# Shaping an antibody interface around a helix and loop of a bacterial protein

The surface covered by this antibody Fv lies on a bacterial cytosolic protein, where a strand runs through a short loop into a helix. A second helix and a neighbouring loop flank the site, and acidic side chains are scattered across it.

Target sequence: MGIFNTLFSGSNEPKKEKNIQWLPLTTKTQLDDIQSKSLTKTQAIFKHSTRCGISRMVLKQFESDFNLNEDQIDLIFLDLLVYRDISNEIAERFQVMHESPQILIIRNGVVVAHSSHGGINDLDINKYI

Starting antibody: VH: QVQLQESGPGLVKPSETLSLTCTVSGFSVRYSSWHWVRQAPGKGLEWLGVIRKSGSTNYNTPFTSRLTISVDTSKNQFSLKLSSVTAADTAVYYCARAVGAYFLHWGQGTLVTVSS VL: EIVLTQSPDFQSVTPKEKVTITCRASQSVSYSLHWYQQKPDQSPKLLIKHASTLQSGIPSRFSGSGSGTDFTLTINSLEAEDAATYYCQQTYSLSRTFGQGTKLEIK

This is the structural model for those sequences.
């Protein structure tokens, strides 16, 4: 019996600190590893600007909503203030226009879903595991 | 194929609570964000709020004190309650599923009239 | 709050003509803007996502353009069945905002 088997109001959600394991993306060669790992395990790249208010709000809501285990998906964090060159490589390699914030879901070496801005919090990430 | 269907009373008295249910078929309610949108007669679309997979909600500002959105996973449904209604709450109410951002799946809509 | 203002509110149109509807946002929404068609007594139907991407199953006479604050929906050769109300929607913020709508009627 999970908490979702009962009638549930959003205002009644339990207070939680999530210990989400973010994997930093800091080199272009990590993209090759991400594509290779995506053959057996879903990879999610989250692009974030730490100085952008909308990015921070979207990230906090994403973390609050996240309910998968680290054995189901790798969450990968890209700091856009430092690694814009990696974001440009992602856009070129996967043919998805750069946005901030943005999430890309990668399976079988290709982007299978992406979303940007407030839409990130509506993306059905469970569909891709 | 994902389908959404609104149900509930078509007539609600002023000051009472408007209560609607959206039944989802072809998809599990626990794996998406679910939205309510309404449209007063002859007027445009008005977003009311969302409930997410985590159970967290965001409500459009005018409705924060009166609106509750909830999920019943055992019935594959999500619901709307709008308290203290007035004639201004007369509208067609739609449930909708967001896919990444935009609303791809909509219910048929159900008219709720607030009248004494 | 991000306000979307559509123009015109209403337009009487002739079949086969090109129709242009605009949506202006009160602040930048980047490409997070979408277009819906609503025919009388029907629920809205998605036409264009992310400013310019045509939704599957929508006729190619519909197109979208723009970014930031200024967006356009174009119907290149209007058909009688295109008589409807059209709405833009932003998904840049955590809340959602629709434009007030543009009603097209056939002359």
């Amino acid at each position: 019996m999970g908490i979702f088997n009962t009638l549930f109001s959003g205002s009644n959600e339990p207070k939680k600190e999530k210990n989400i394991q973010w994997l930093p993306l800091t080199t272009k060669t990590q993209l090759d590893d991400i594509q290779s790992k995506s053959l057996t395990k879903t990879q999610a790249i989250f692009k974030h600007s730490t100085r952008c208010g909308i990015s921070r709000m979207v990230l906090k809501q994403f973390e609050s909503d996240f309910n998968l285990n680290e054995d189901q998906i790798d969450l990968i964090f890209l700091d856009l203030l430092v690694y814009r060159d990696i974001s440009n490589e992602i856009a070129e390699r996967f043919q998805v226009m750069h946005e901030s914030p943005q999430i890309l879901i990668i399976r079988n070496g290709v982007v299978v879903a992406h979303s940007s801005h407030g839409g990130i919090n509506d993306l059905d990430i469970n569909k891709y595991i | 194929q994902v389908q959404l269907q609104e149900s509930g009373p078509g007539l609600v008295k002023p000051s009472e609570t408007l209560s609607l249910t959206c039944t989802v078929s072809g998809f599990s309610v626990r794996y998406s964000s679910w939205h309510w949108v309404r449209q007063a007669p002859g007027k445009g679309l008005e977003w009311l709020g969302v409930i997410r997979k985590s159970g967290s909600t965001n409500y459009n500002t005018p409705f924060t004190s009166r609106l509750t959105i909830s999920v019943d996973t055992s019935k594959n449904q999500f619901s709307l309650k709008l308290s203290s209604v007035t004639a201004a709450d007369t509208a067609v109410y739609y449930c909708a599923r967001a896919v990444g951002a935009y609303f791809l799946h909509w219910g048929q809509g159900t008219l709720v009239t607030v009248s004494s | 709050e991000i306000v979307l203002t559509q123009s015109p509110d209403f337009q009487s149109v002739t079949p086969k003509e090109k129709v242009t509807i605009t949506c202006r946002a009160s602040q930048s929404v980047s490409y997070s803007l979408h277009w819906y068609q609503q025919k009388p007594d029907q629920s809205p139907k998605l036409l264009i996502k992310h400013a310019s991407t045509l939704q599957s199953g929508i006729p190619s006479r519909f197109s979208g353009s723009g970014s930031g604050t200024d967006f356009t929906l174009t119907i290149n050769s209007l058909e009688a069945e295109d008589a409807a109300t059209y709405y833009c929607q932003q998904t840049y913020s955590l809340s959602r905002t629709f434009g007030q709508g543009t009603k097209l009627e056939i002359k």

Heavy- and light-chain residues carry the prefixes H: and L:, target residues carry none, and numbering is sequential along each chain. Each mutant is made from, and compared with, the best design so far, called the working design. All structures and rankings are predictions about the interface, untested by experiment.

## CDR-L1 and the loop bearing E99

The replacement L:Y31H ranks better than the starting antibody. Tyrosine rests against M97, and histidine keeps that contact while adding a hydrogen bond to E99. Its smaller ring probably places a donor where the carboxylate can reach it. L:H31 enters the working design.

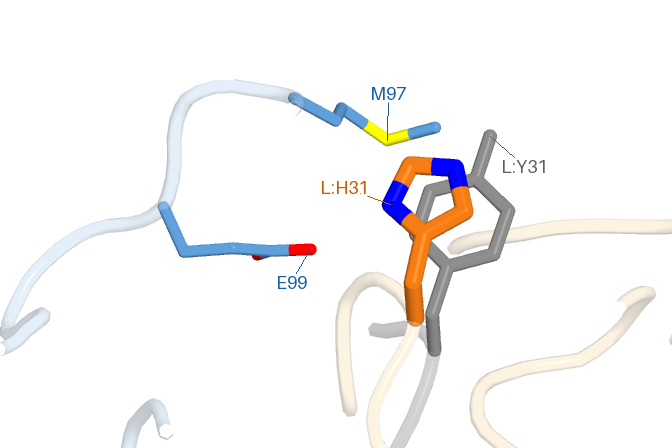
L:Y31H beside M97 and E99, with the old side chain in gray, the new one in orange and target residues in blue. These views use one predicted model apiece and draw its polar contacts as dashes; some don't hold up in repeat predictions, and the text doesn't count them.

## Around the central segment, S115 to D122

Combining H:H35S with H:G55H brings a large predicted loss. In the working design H:H35 hydrogen-bonds to D122, whereas H:G55 has no consistent partner on the target. The mutant cannot be placed reliably. Serine may be too short to reach D122, though losing a flexible glycine could also matter.

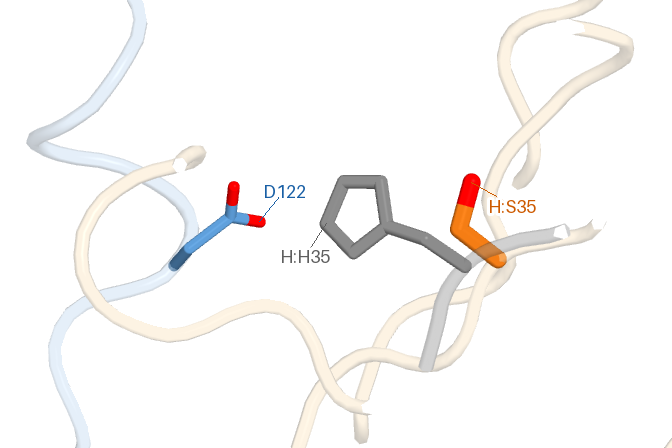
H:H35S shown with target residue D122.

The mutant carrying H:G100L and L:S32L ranks far worse. Beforehand, the backbone of H:G100 bonds to S115, and L:S32 both touches and hydrogen-bonds to H117. No dependable model of the new complex emerges. Leucine cannot replace the serine hydroxyl and adds bulk at both sites, but the two effects are not separated.

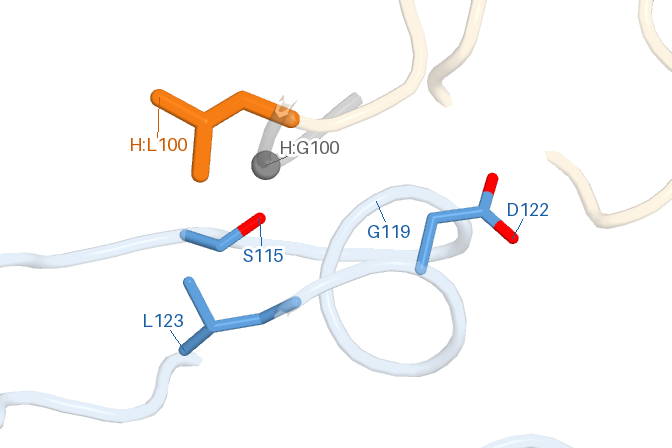
H:G100L among S115, G119, D122 and L123.

L:S30H with L:S32T also comes out far behind in the prediction. The original serines hydrogen-bond to E99 and H117, respectively, and without them the binding geometry is uncertain. Threonine retains a hydroxyl, so its extra methyl group, the larger ring at L:30, or both may disturb the fit.

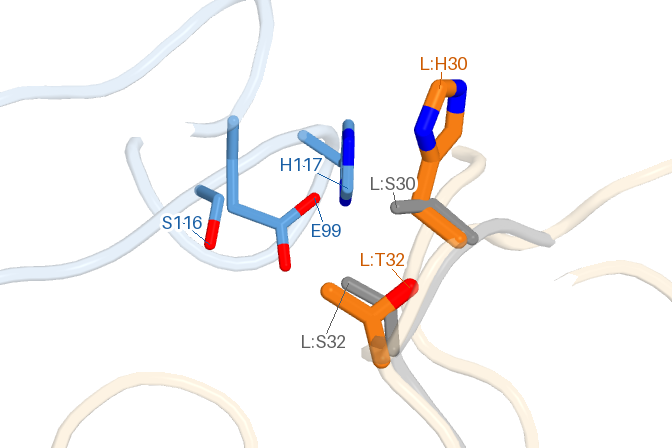
L:S30H and L:S32T laid onto the earlier design's pose, near E99, S116 and H117.

On its own, H:A101H is predicted to destabilize the complex severely. Alanine only grazes S115, G119 and D122, and the histidine mutant has no trustworthy placement. Sparse contacts need not mean spare room: this position probably lies too close to the target for a ring.

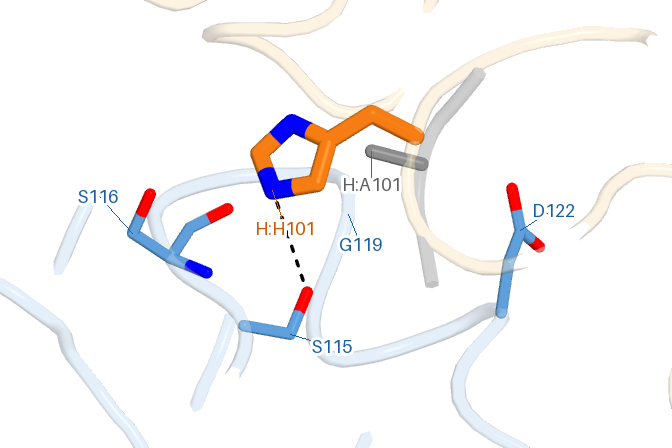
H:A101H with S115, S116, G119 and D122.

Pairing H:F27K with H:A101R is expected to hurt badly. H:F27 barely reaches D124, H:A101 faces the central segment, and the mutant's contacts cannot be established. Positive charges might seem suited to an acidic surface, but arginine plausibly meets the same crowding as histidine. Removing the phenylalanine may also unsettle CDR-H1.

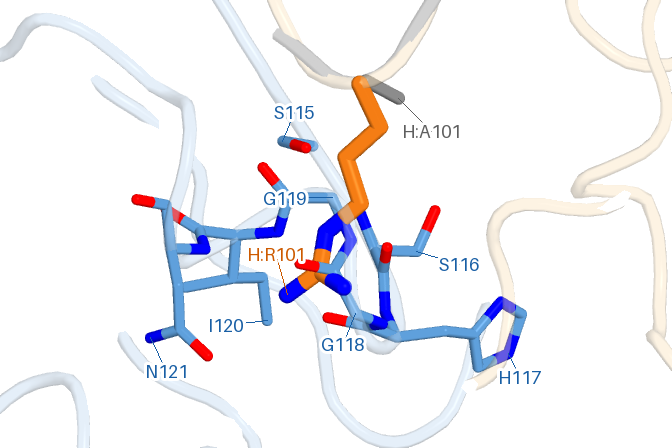
H:A101R overlaid on the earlier design's pose, along target residues S115 to N121.

A large predicted loss follows from L:V29T with L:Y92S. L:V29 merely brushes H117, but L:Y92 lies against I54 and H117 and makes a backbone-to-backbone hydrogen bond with G118. The mutant yields no convincing complex. Loss of the aromatic surface is a likely cause, although the polar threonine could also alter its own loop.

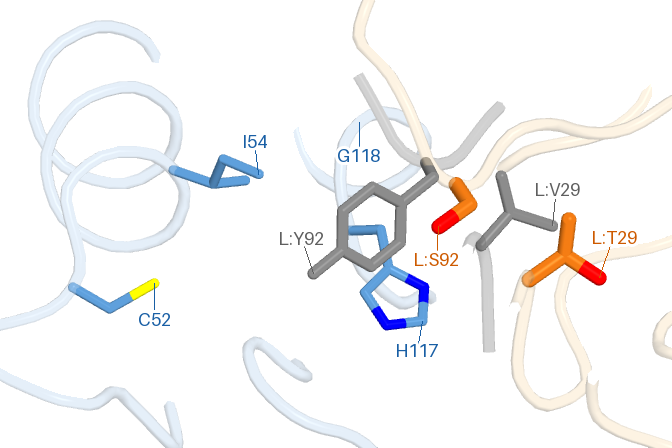
L:V29T and L:Y92S near C52, I54, H117 and G118.

The single replacement H:G100K ranks worse. The glycine's backbone bond to S115 disappears, and lysine finds no lasting partner. Elsewhere H:K53 gains a salt bridge to D124 and L:R96 a bond to the G118 backbone, but H:H35 loses its bond to D122. The new contacts apparently fail to repay the lost ones.

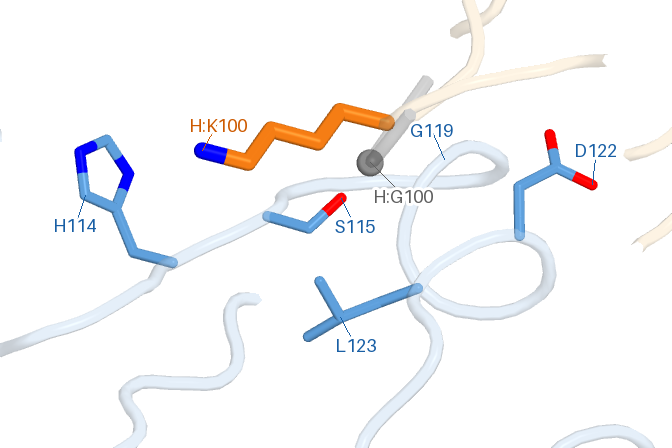
H:G100K beside H114, S115, G119, D122 and L123.

L:S32R falls far behind in the prediction. Serine sits against H117 and hydrogen-bonds to it, while arginine leaves the antibody without a reliable position on the target. Because nothing else changes, the loss belongs to L:32, where a long, charged side chain probably does not fit. The working design still carries only L:Y31H.

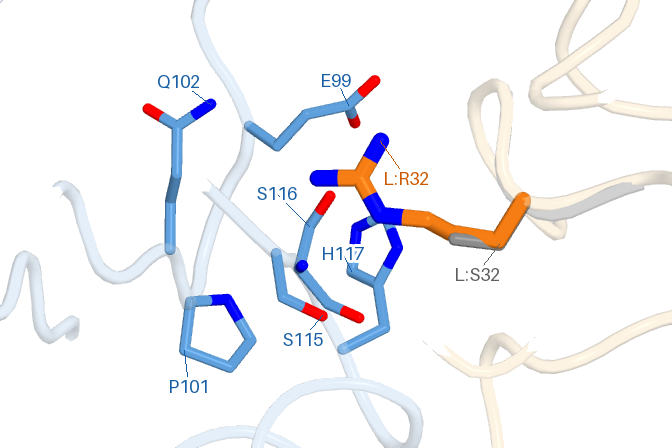
L:S32R laid onto the earlier design's pose, with nearby residues including E99, S115, S116 and H117.

## The heavy-chain loops facing D122 and D124

Together, H:Y31R and H:K53N give a predicted gain. The old residues only skim the target, tyrosine at D124 and N126 and lysine at N126. Now H:R31 forms a salt bridge with D124, and H:N53 hydrogen-bonds to the same carboxylate. In addition, H:R52 gains a bond to the N121 backbone while giving up its packing against D65, and L:L94 meets Q61. Engaging D124 plausibly explains the gain, though neither replacement can be credited alone. Both are carried forward.

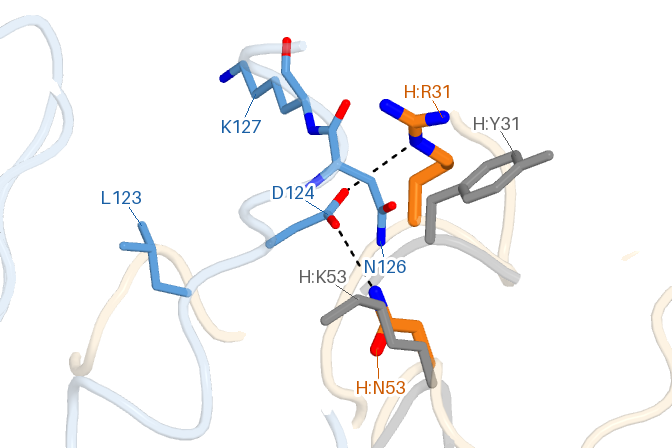
H:Y31R and H:K53N with L123, D124, N126 and K127.

H:G100S with H:A101G is predicted to stabilize the complex. In the current working design, both positions touch the target only lightly. Afterwards H:S100 hydrogen-bonds to S115, and the backbone of H:G101 bonds to D122. Removing the methyl group may let the loop approach more closely, consistent with the losses for larger residues at H:101. The pair joins the working design, its separate contributions unresolved.

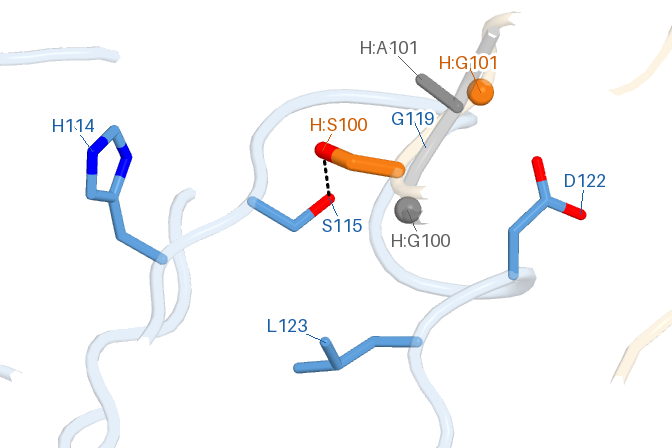
H:G100S and H:A101G beside H114, S115, G119, D122 and L123.

## The flanking helix, I54 to D65

The combination of H:S54G and L:Y92L ranks far worse. Leucine preserves the tyrosine's contacts with I54, H117 and G118, whereas glycine gives up both packing and hydrogen bonding with D65. The bonds from H:R52 to N121 and from H:N53 to D124 also vanish. This pattern points to a disturbed CDR-H2, without excluding a cost from leucine.

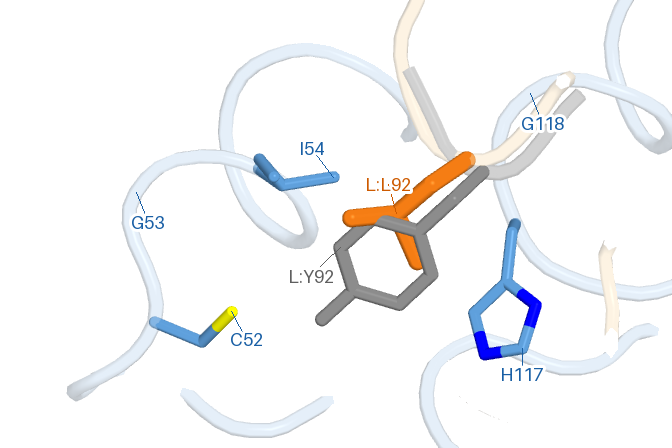
L:Y92L among C52, G53, I54, H117 and G118.

Introducing H:R52Y with L:S30I is expected to hurt. Tyrosine lies against Q61, D65 and N121 but lacks the arginine's salt bridge to D65 and its bond to the N121 backbone. Isoleucine trades a hydrogen bond to E99 for contact with H117. Elsewhere, bonds from H:N53 to D124 and H:S56 to D65 are lost, as is H:S33 packing against D122, while H:R31 adds packing with D124 and H:S54 a backbone bond to D65. Nonpolar contact seems a poor substitute for polar pairing here.

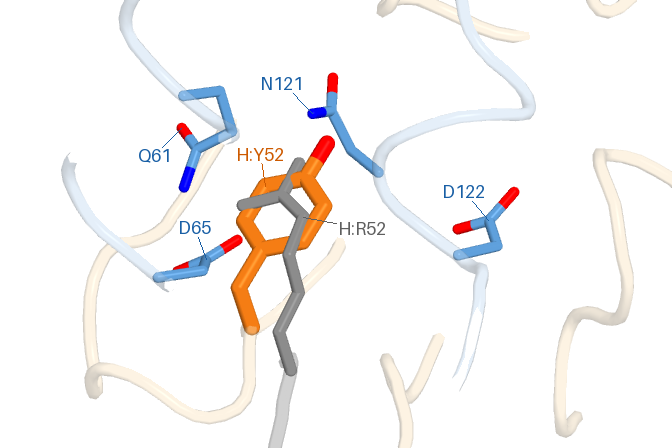
H:R52Y with Q61, D65, N121 and D122.

## CDR-H3 and the light-chain loops along S115 to G118

H:S100L produces a predicted loss. Leucine reaches L123 but forfeits the serine's hydrogen bond to S115. Taken with the lysine mutant, this suggests that H:100 is better served by a small residue able to bond to the strand than by a longer side chain.

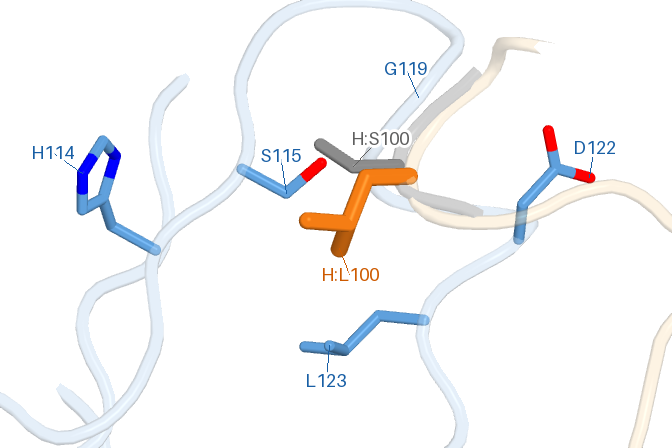
H:S100L near H114, S115, G119, D122 and L123.

L:T91S comes out ahead in the prediction. Both residues make the same backbone-to-backbone hydrogen bond with G118, so their own contacts do not explain the difference. Nearby, however, L:R96 gains a bond to the G118 backbone, perhaps because CDR-L3 settles differently without the methyl group. The serine is kept.

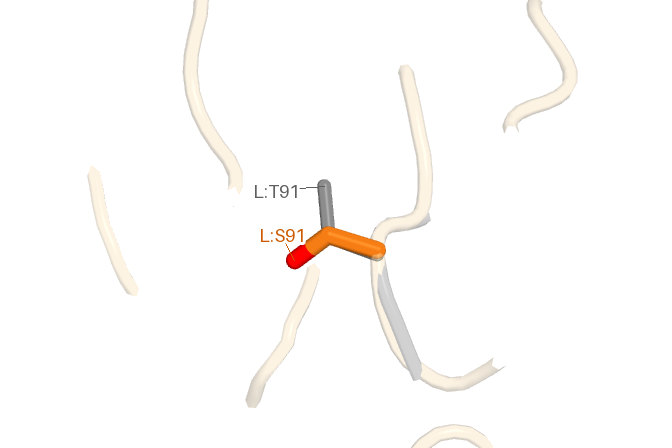
L:T91S, with no target residue close enough to be drawn.

H:R31Y together with L:S32Y is predicted to destabilize the complex greatly. In the working design H:R31 now rests against D124, and L:S32 hydrogen-bonds to H117. The mutant's arrangement is too uncertain to interpret. Crowding at L:32 would agree with the other replacements there, although removing a positive charge beside D124 may contribute.

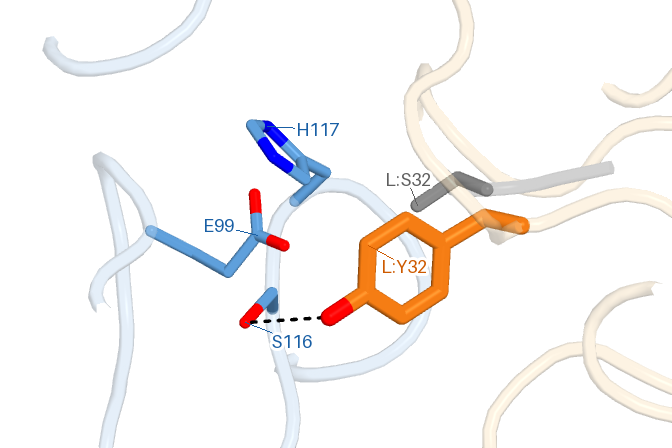
L:S32Y overlaid on the earlier design's pose, beside E99, S116 and H117.

## The interface as a whole

The best design carries H:Y31R, H:K53N, H:G100S, H:A101G, L:Y31H and L:T91S. It ranks far better than the starting antibody, and its interface is predicted with confidence.

Final antibody: VH: QVQLQESGPGLVKPSETLSLTCTVSGFSVRRSSWHWVRQAPGKGLEWLGVIRNSGSTNYNTPFTSRLTISVDTSKNQFSLKLSSVTAADTAVYYCARAVSGYFLHWGQGTLVTVSS VL: EIVLTQSPDFQSVTPKEKVTITCRASQSVSHSLHWYQQKPDQSPKLLIKHASTLQSGIPSRFSGSGSGTDFTLTINSLEAEDAATYYCQQSYSLSRTFGQGTKLEIK

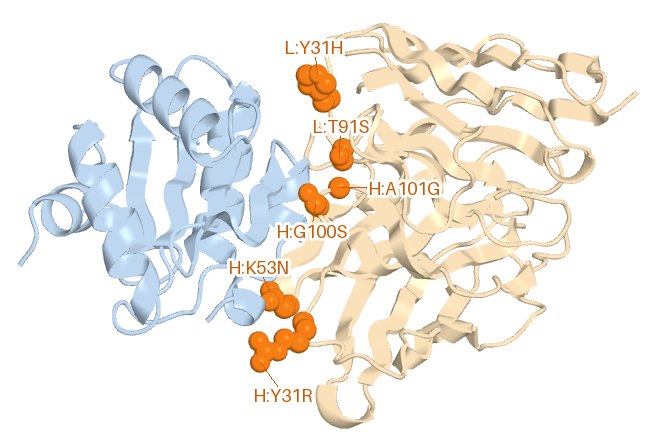
The whole final complex, with the target in pale blue, the binder in pale orange and side chains that differ from the start as orange spheres.

The predictions favor a binder that supplies polar partners to the target's carboxylates. D122 is the hub, held by H:S33, H:H35, the H:G101 backbone and a salt bridge from L:R96, with H:A98 alongside. Around it, H:R31 and H:N53 meet D124, H:S54 and H:S56 bond to D65, and L:S30 and L:H31 bond to E99. H:R52 spans Q61 and N121. Larger packing surfaces belong at L:Y92, against I54 and H117, and at L:L94, against M57, V58 and Q61.

Along the central segment, the favored residues are small: serine at H:100, L:32 and L:91, and glycine at H:101. The predictions argue against bulky side chains at H:100, H:101 and L:32, even positively charged ones, and against exchanging hydrogen bonds for nonpolar contact.